Ranking minibinder variants against a TonB C-terminal domain-containing protein

The target is a TonB C-terminal domain-containing protein from Erythrobacteraceae.

Target sequence: MKTPLIALAGALLMTAVPAISQDIIVSAEEAAAVERISRELDRNLVAADWSRNRSAGEGIAMVRFQRGADGRPVNVKIYRRSGSGSVDRLARRAVNRLGLSVPLPAIGGDGQLFQANIIVASSDAEFANLSTTLGKLEKARLADPRERAVFAFSASPREAG

Starting binder: MKKLFVEFKTIRVGGKVFLEAEIFDENGEPADDFYEIIEYLESDPNVDEKIQAQKDEFLKLVQ

Co-folded model of the target and the binder:
Amino acid sequence: MKTPLIALAGALLMTAVPAISQDIIVSAEEAAAVERISRELDRNLVAADWSRNRSAGEGIAMVRFQRGADGRPVNVKIYRRSGSGSVDRLARRAVNRLGLSVPLPAIGGDGQLFQANIIVASSDAEFANLSTTLGKLEKARLADPRERAVFAFSASPREAG
Amino acid sequence: MKKLFVEFKTIRVGGKVFLEAEIFDENGEPADDFYEIIEYLESDPNVDEKIQAQKDEFLKLVQ
């Protein structure tokens, strides 16, 4: 569920239309690395989301970062605010806590830009609605070829209710 | 003009101690780009003094 927003995952669906575009195949190592980052971010969101008991709100936050020399994130910026300051604070905190136990994997190259697409929802129905919205936002973003170099992935604290 | 606050947390992982510092406003929302996590060795006999000195430096960023 979490990895459907890895930008390269959709390339396999393009194999049914060989004349339209080149298939982009993500290496097993890159896919595994992104999945590990996504799982760590999920855990950080749950651990940091004590504010949800204080009306944390709902929405989609997008946070960009790079891997620093010590394997921790650097240049952490909120690329898209969710409309809820509480969601934005949670997202920033969860991303900043990446790599504390095990360094972030060194995928891409120096300066590789990552984007965490973080959904906070209070119900399965709202999560589904926000996931649909995220899909539209990502489709619009990826219309710019320069944005295809960003490793984007999804995470969520998996709210009960 | 909003009042700013800094929150500190200590995270202990794998023989390291991390000082996490985050600035937020009076509504508890992010109000500044400031977010820092500073690594220390848990075995450092001066670690508590170093952490306190770092907290004092971060407190200068808010009133």

Every structure and outcome here comes from a prediction model, not a measurement, and real binding may differ.

What happens if we swap the binder's proline 30 to glutamine, in a loop?

Result: The variant ranks about level with the start, which remains the current lead. Pro30 rests against the target's Asp88, Arg89 and Arg92. Gln30 keeps only Arg92 but hydrogen bonds to it, while the binder's Glu22 loses its salt bridge to that arginine. The gain and losses may cancel.

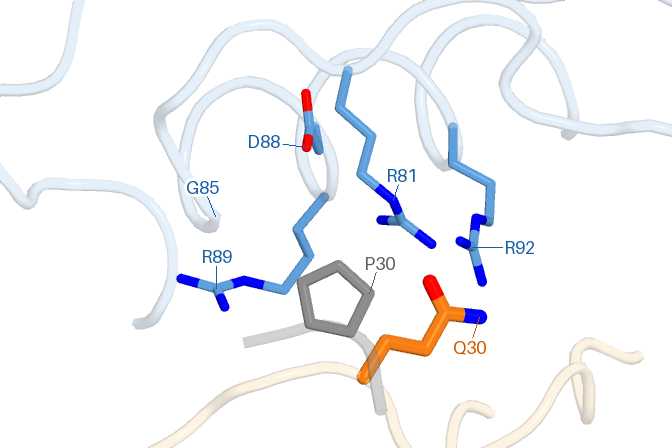
Proline 30 to glutamine, with the old side chain in gray, the new in orange, and target Arg81, Gly85, Asp88, Arg89 and Arg92 in blue. In every panel, a dashed line is a polar contact in that particular model; some don't hold up in repeat predictions, and the text doesn't count them.

How about reversing a loop charge, aspartate 33 to lysine?

Result: It comes out behind in the prediction. Asp33 only grazes the target's Arg92, and Lys33 finds no lasting partner. Elsewhere, binder Glu29 gains a salt bridge to target Arg81 but also nears the like-charged Asp88. Added positive charge probably suits this arginine-rich surface poorly.

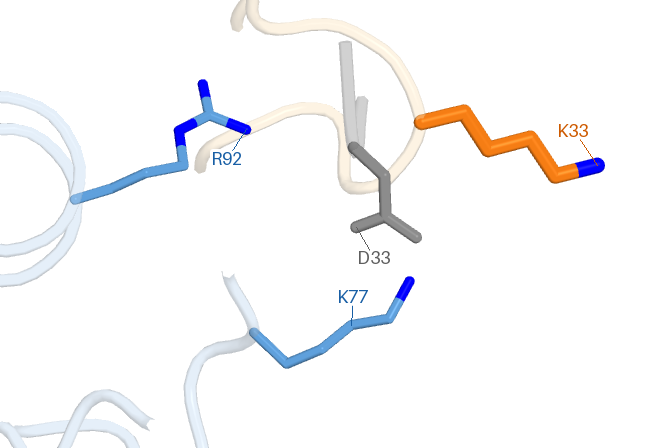
Aspartate 33 to lysine, with target Lys77 and Arg92.

What does a charge reversal do on the second strand, glutamate 22 to arginine?

Result: This variant ranks worse. Glu22 forms salt bridges with Arg89, Arg92 and Arg93 on a target helix. With Arg22 the binder adopts a different pose, pairing the new side chain with target Glu35, close to the positive Arg39. Repulsion from the original arginine cluster is a likely cause.

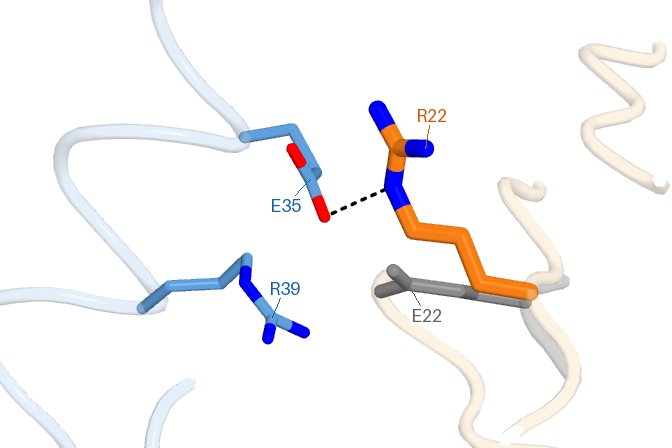
Glutamate 22 to arginine, with the old binder overlaid on the new pose beside target Glu35 and Arg39.

On the first strand, how does isoleucine 11 to tyrosine fare?

Result: It underperforms in silico. Ile11 nestles against the target's Arg97 and Leu100, whereas Tyr11 hardly reaches either. A compact aliphatic group seems to fit this patch better than a long ring with a polar tip, and new contacts elsewhere, including a salt bridge from binder Glu29 to target Arg81, do not make up the difference.

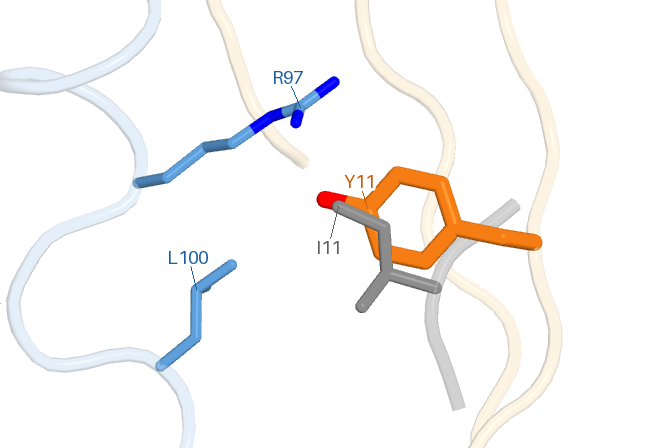
Isoleucine 11 to tyrosine, beside target Arg97 and Leu100.

What if a ring on the second strand grows, phenylalanine 24 to tryptophan?

Result: The ranking hardly moves, and the swap is not kept. Either ring lies against the target's Arg89. With Trp24, the binder's Glu7 and Glu22 lose their salt bridges to that arginine, while Glu22 gains packing against target Arg92. The larger ring rearranges its neighbourhood for no net benefit.

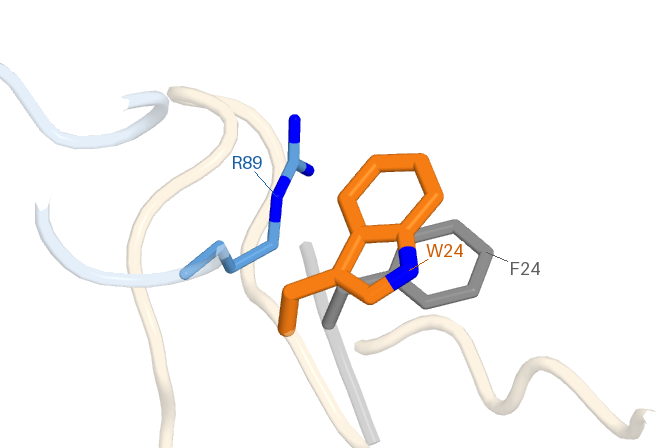
Phenylalanine 24 to tryptophan, with target Arg89.

Staying on that strand, what would you expect from glutamate 20 to arginine?

Result: The variant ranks far worse. Glu20 forms a salt bridge with the target's Arg97, and with Arg20 the model cannot place the binder reliably. There are no new contacts to interpret, but turning an attraction into a repulsion is a plausible explanation.

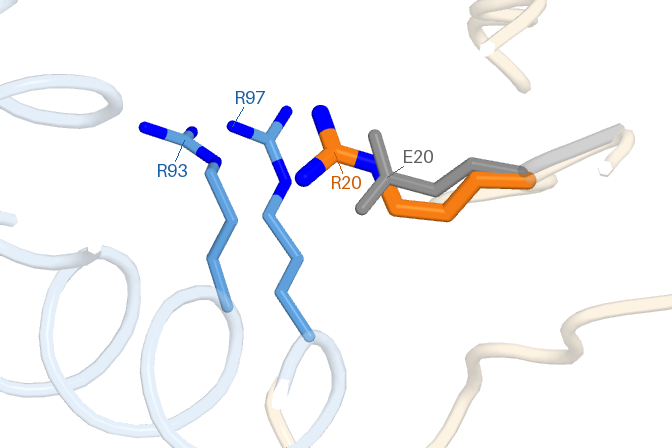
Glutamate 20 to arginine, overlaid on the earlier design's pose with target Arg93 and Arg97.

Suppose we trim a side chain, glutamate 22 to alanine. Where does that rank?

Result: It falls behind the current lead. Alanine cannot make the salt bridges to target Arg89, Arg92 and Arg93, and in a shifted pose it touches target Trp50. The binder's Glu7 and Phe24 also lose hold of Arg89. Since a neutral residue also does worse here, the acid itself appears to matter.

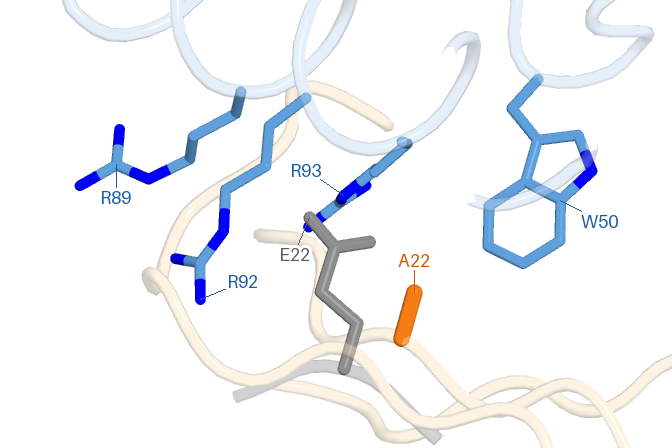
Glutamate 22 to alanine, with target Trp50, Arg89, Arg92 and Arg93.

What about a hydrophobic swap on the first strand, glutamate 7 to leucine?

Result: It comes out far behind in the prediction. Glu7 pairs with the target's Arg89, which leucine has no charge to do, and the variant has no dependable placement. Glu7 may help orient the binder, though the Trp24 variant lost the same salt bridge at no evident cost, so that contact is an incomplete explanation.

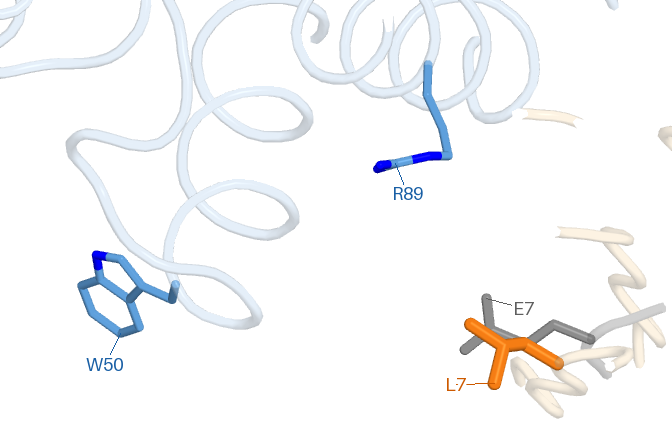
Glutamate 7 to leucine, with target Trp50 and Arg89.

A little further along that strand, what comes of lysine 9 to aspartate?

Result: The variant ranks far better and replaces the start as the current lead. Lys9 makes only glancing contact with the target's Arg97, whereas Asp9 forms a salt bridge with it. The swap both removes a positive charge near an arginine and supplies a negative one, and this comparison alone cannot tell us which matters more.

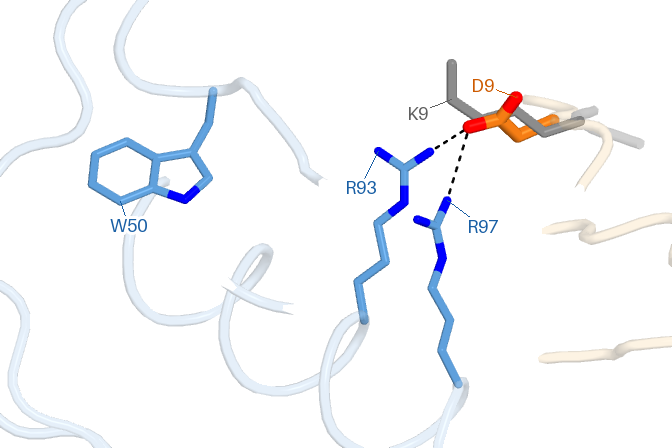
Lysine 9 to aspartate, with target Trp50, Arg93 and Arg97.

With Asp9 in place, how does an acid fare in a loop, phenylalanine 34 to glutamate?

Result: It underperforms the current lead in silico. Both Phe34 and Glu34 merely brush the target's Arg92, so the contacts do not explain the drop. Evidently, extra negative charge is not rewarded everywhere, even opposite a positive surface.

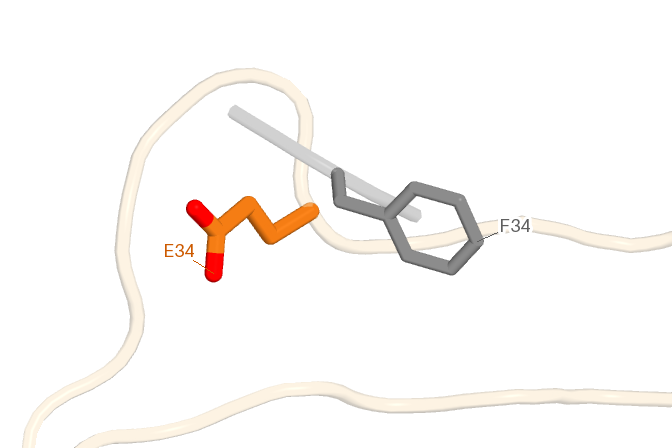
Phenylalanine 34 to glutamate, with no target residue near enough to draw.

What if two swaps come together, glycine 14 to asparagine in a loop and phenylalanine 24 to isoleucine on the second strand?

Result: The pair comes out ahead, and both enter the current lead. Gly14 has no stable target contact, while Asn14 hydrogen bonds to the backbone of target Ser101. Ile24 sits against target Arg89, as the ring did. The binder also gains packing from Glu22 onto target Arg89 and from Glu29 onto target Gly85. Neither swap can be credited alone.

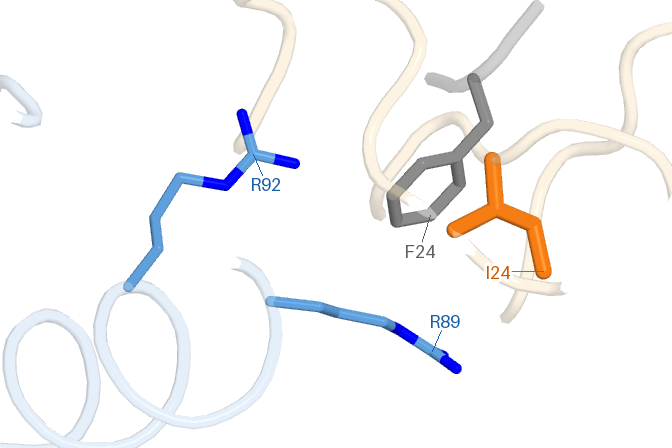
Phenylalanine 24 to isoleucine, with target Arg89 and Arg92.

Now take asparagine 14 to glycine again, along with another loop swap, glutamate 29 to asparagine. What follows?

Result: The prediction is roughly a tie, so the current lead keeps Asn14 and Glu29. Gly14 gives up the hydrogen bond to target Ser101, and Asn29 touches target Gly85 just as Glu29 does. This suggests the hydrogen bond is dispensable, although one swap could be masking the other.

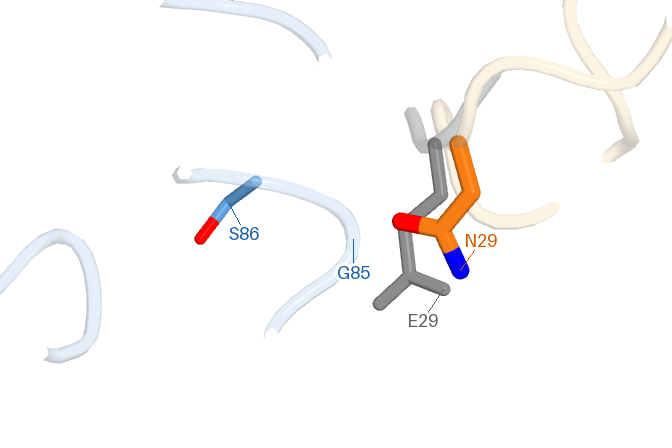
Glutamate 29 to asparagine, with target Gly85 and Ser86.

What does an extra carbon do on the first strand, valine 13 to leucine?

Result: The variant ranks about the same, and Val13 stays. Both side chains lie against Leu100 and Ser101 in a target loop, which seems to accept either size. Binder Ile11 loses its packing with Leu100 and binder Asn14 its hydrogen bond to Ser101, with little apparent consequence.

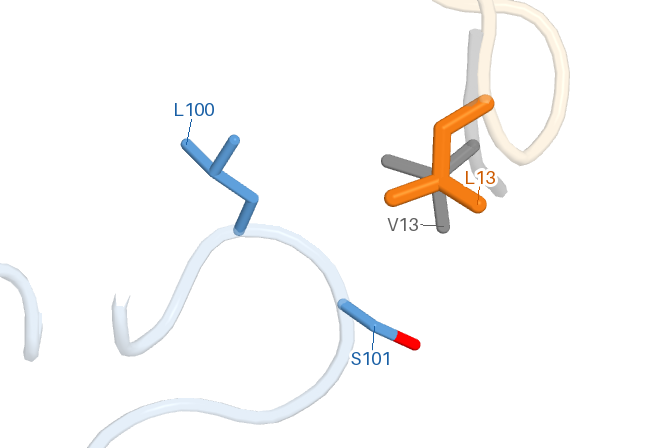
Valine 13 to leucine, beside target Leu100 and Ser101.

How does an aliphatic side chain compare with a loop's aromatic ring, phenylalanine 34 to leucine?

Result: It underperforms by a wide margin in silico. Phe34 has only marginal contact with target Arg92, yet with Leu34 the model finds no convincing pose. The contacts cannot account for this. Since glutamate also does worse here, the ring may support the binder's own shape, but that is conjecture.

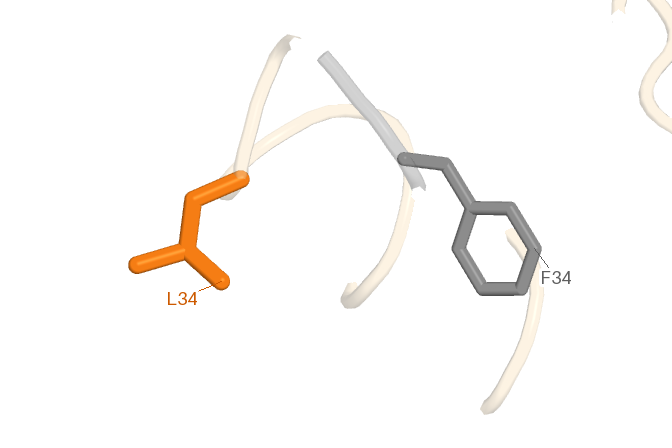
Phenylalanine 34 to leucine, overlaid on the earlier design's pose, with no target residue in drawing range.

Where would you place glutamate 22 to tryptophan, on the second strand?

Result: It ranks far worse. In the current lead, Glu22 forms salt bridges with target Arg89 and Arg92. Trp22 instead leans on target Trp50 and Arg93, and the pose shifts. Binder Asp33 picks up Arg89, but binder Glu7 and Ile24 let go of it, and Ile11 leaves target Arg97. Bulk appears to be no substitute for charge pairing here.

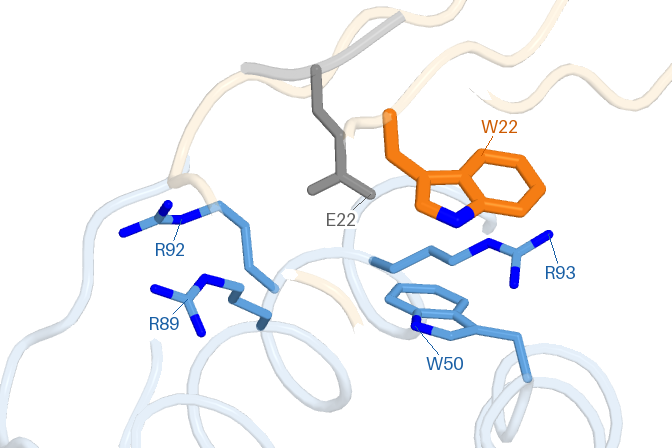
Glutamate 22 to tryptophan, with target Trp50, Arg89, Arg92 and Arg93.

Back in the loop after that strand, what about proline 30 to isoleucine?

Result: The variant outperforms the current lead in silico and takes its place. In the design it replaces, Pro30 touches only the target's Arg89, whereas Ile30 spans Asp88, Arg89 and Arg92. Charged residues have hydrocarbon stems, and a branched nonpolar side chain may cover these more fully than the proline ring does.

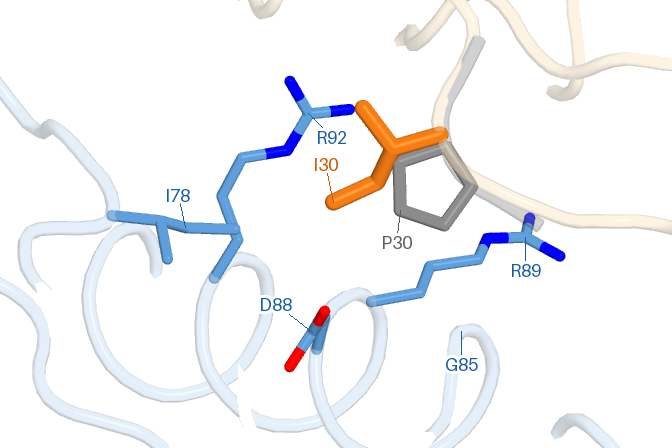
Proline 30 to isoleucine, with target Ile78, Gly85, Asp88, Arg89 and Arg92.

And if only the branch point moves, isoleucine 30 to leucine?

Result: Leucine comes out behind, so Ile30 is retained. Leu30 keeps the target's Arg89 and Arg92 but loses Asp88. Binder Asp33 and Phe34 gain backbone hydrogen bonds to Arg92, while on the third strand Tyr35 loses target Arg93, and Ile37 loses both target Asn96 and its backbone hydrogen bond to target Arg72. Shape at this position seems to affect how that strand settles.

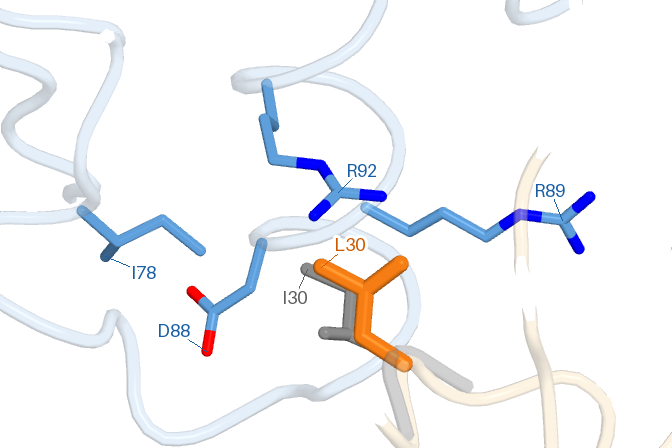
Isoleucine 30 to leucine, with target Ile78, Asp88, Arg89 and Arg92.

What happens when a large ring goes onto the first strand, aspartate 9 to tryptophan?

Result: The two rank about level, and Asp9 stays. Trp9 gives up the salt bridge to target Arg97 and rests against target Arg93. Packing may compensate for the lost charge pair, or much of the earlier gain may have come simply from removing lysine.

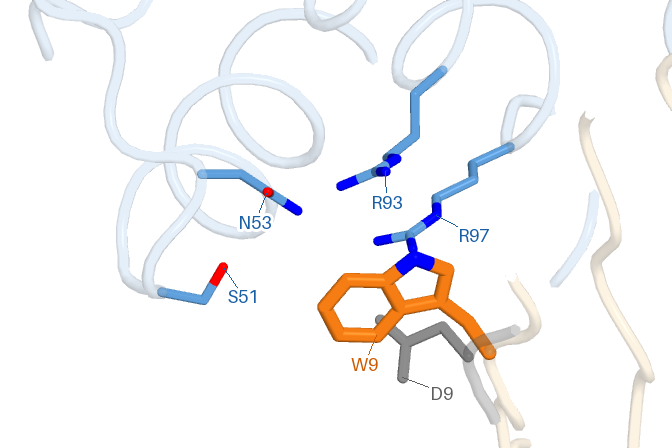
Aspartate 9 to tryptophan, with target Ser51, Asn53, Arg93 and Arg97.

The best design overall carries lysine 9 to aspartate, glycine 14 to asparagine, phenylalanine 24 to isoleucine and proline 30 to isoleucine. It ranks far better than the start, and its interface is predicted with confidence.

Best design: MKKLFVEFDTIRVNGKVFLEAEIIDENGEIADDFYEIIEYLESDPNVDEKIQAQKDEFLKLVQ

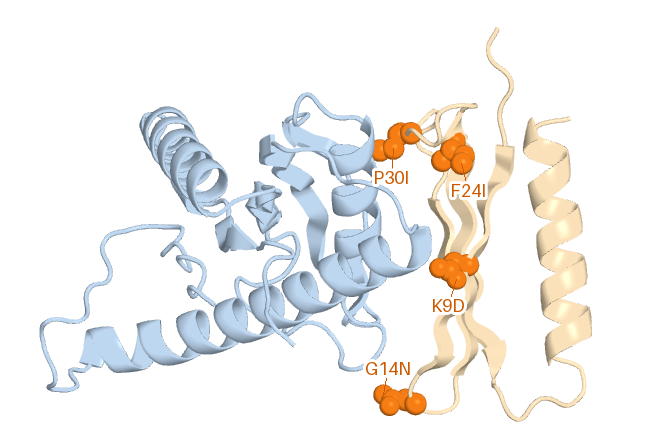
The whole final complex, with the target in pale blue, the binder in pale orange and the side chains that differ from the start as orange spheres.

So what does this target want from a binder? The predictions favor acidic side chains on the strands facing its arginines. In the best design, binder Glu7 pairs with target Arg52 and Arg89, Glu20 with target Arg97, and Glu22 with target Arg89, Arg92 and Arg93. Every replacement tried for these glutamates ranks lower. Position 9 is more permissive, with aspartate far ahead of lysine and tryptophan about level with aspartate.

Around those charges, the predictions favor well-fitted nonpolar side chains: isoleucine at binder position 11 against target Arg97 and Leu100, valine or leucine at 13, and isoleucine at 30 against the target helix. Position 24 meets target Arg89 with each hydrophobic residue tried, though the gain with Ile24 is shared with Asn14. The binder's Phe18, Tyr35 and Ile37 add further modelled packing, but no swap tests them.

The changes to avoid, as far as the predictions go, are positive charges at binder positions 9, 20, 22 and 33, loss of the strand glutamates that pair with arginines, tyrosine at 11, and leucine in place of Ile30. They also favor keeping the binder's Phe34, even though it scarcely meets the target.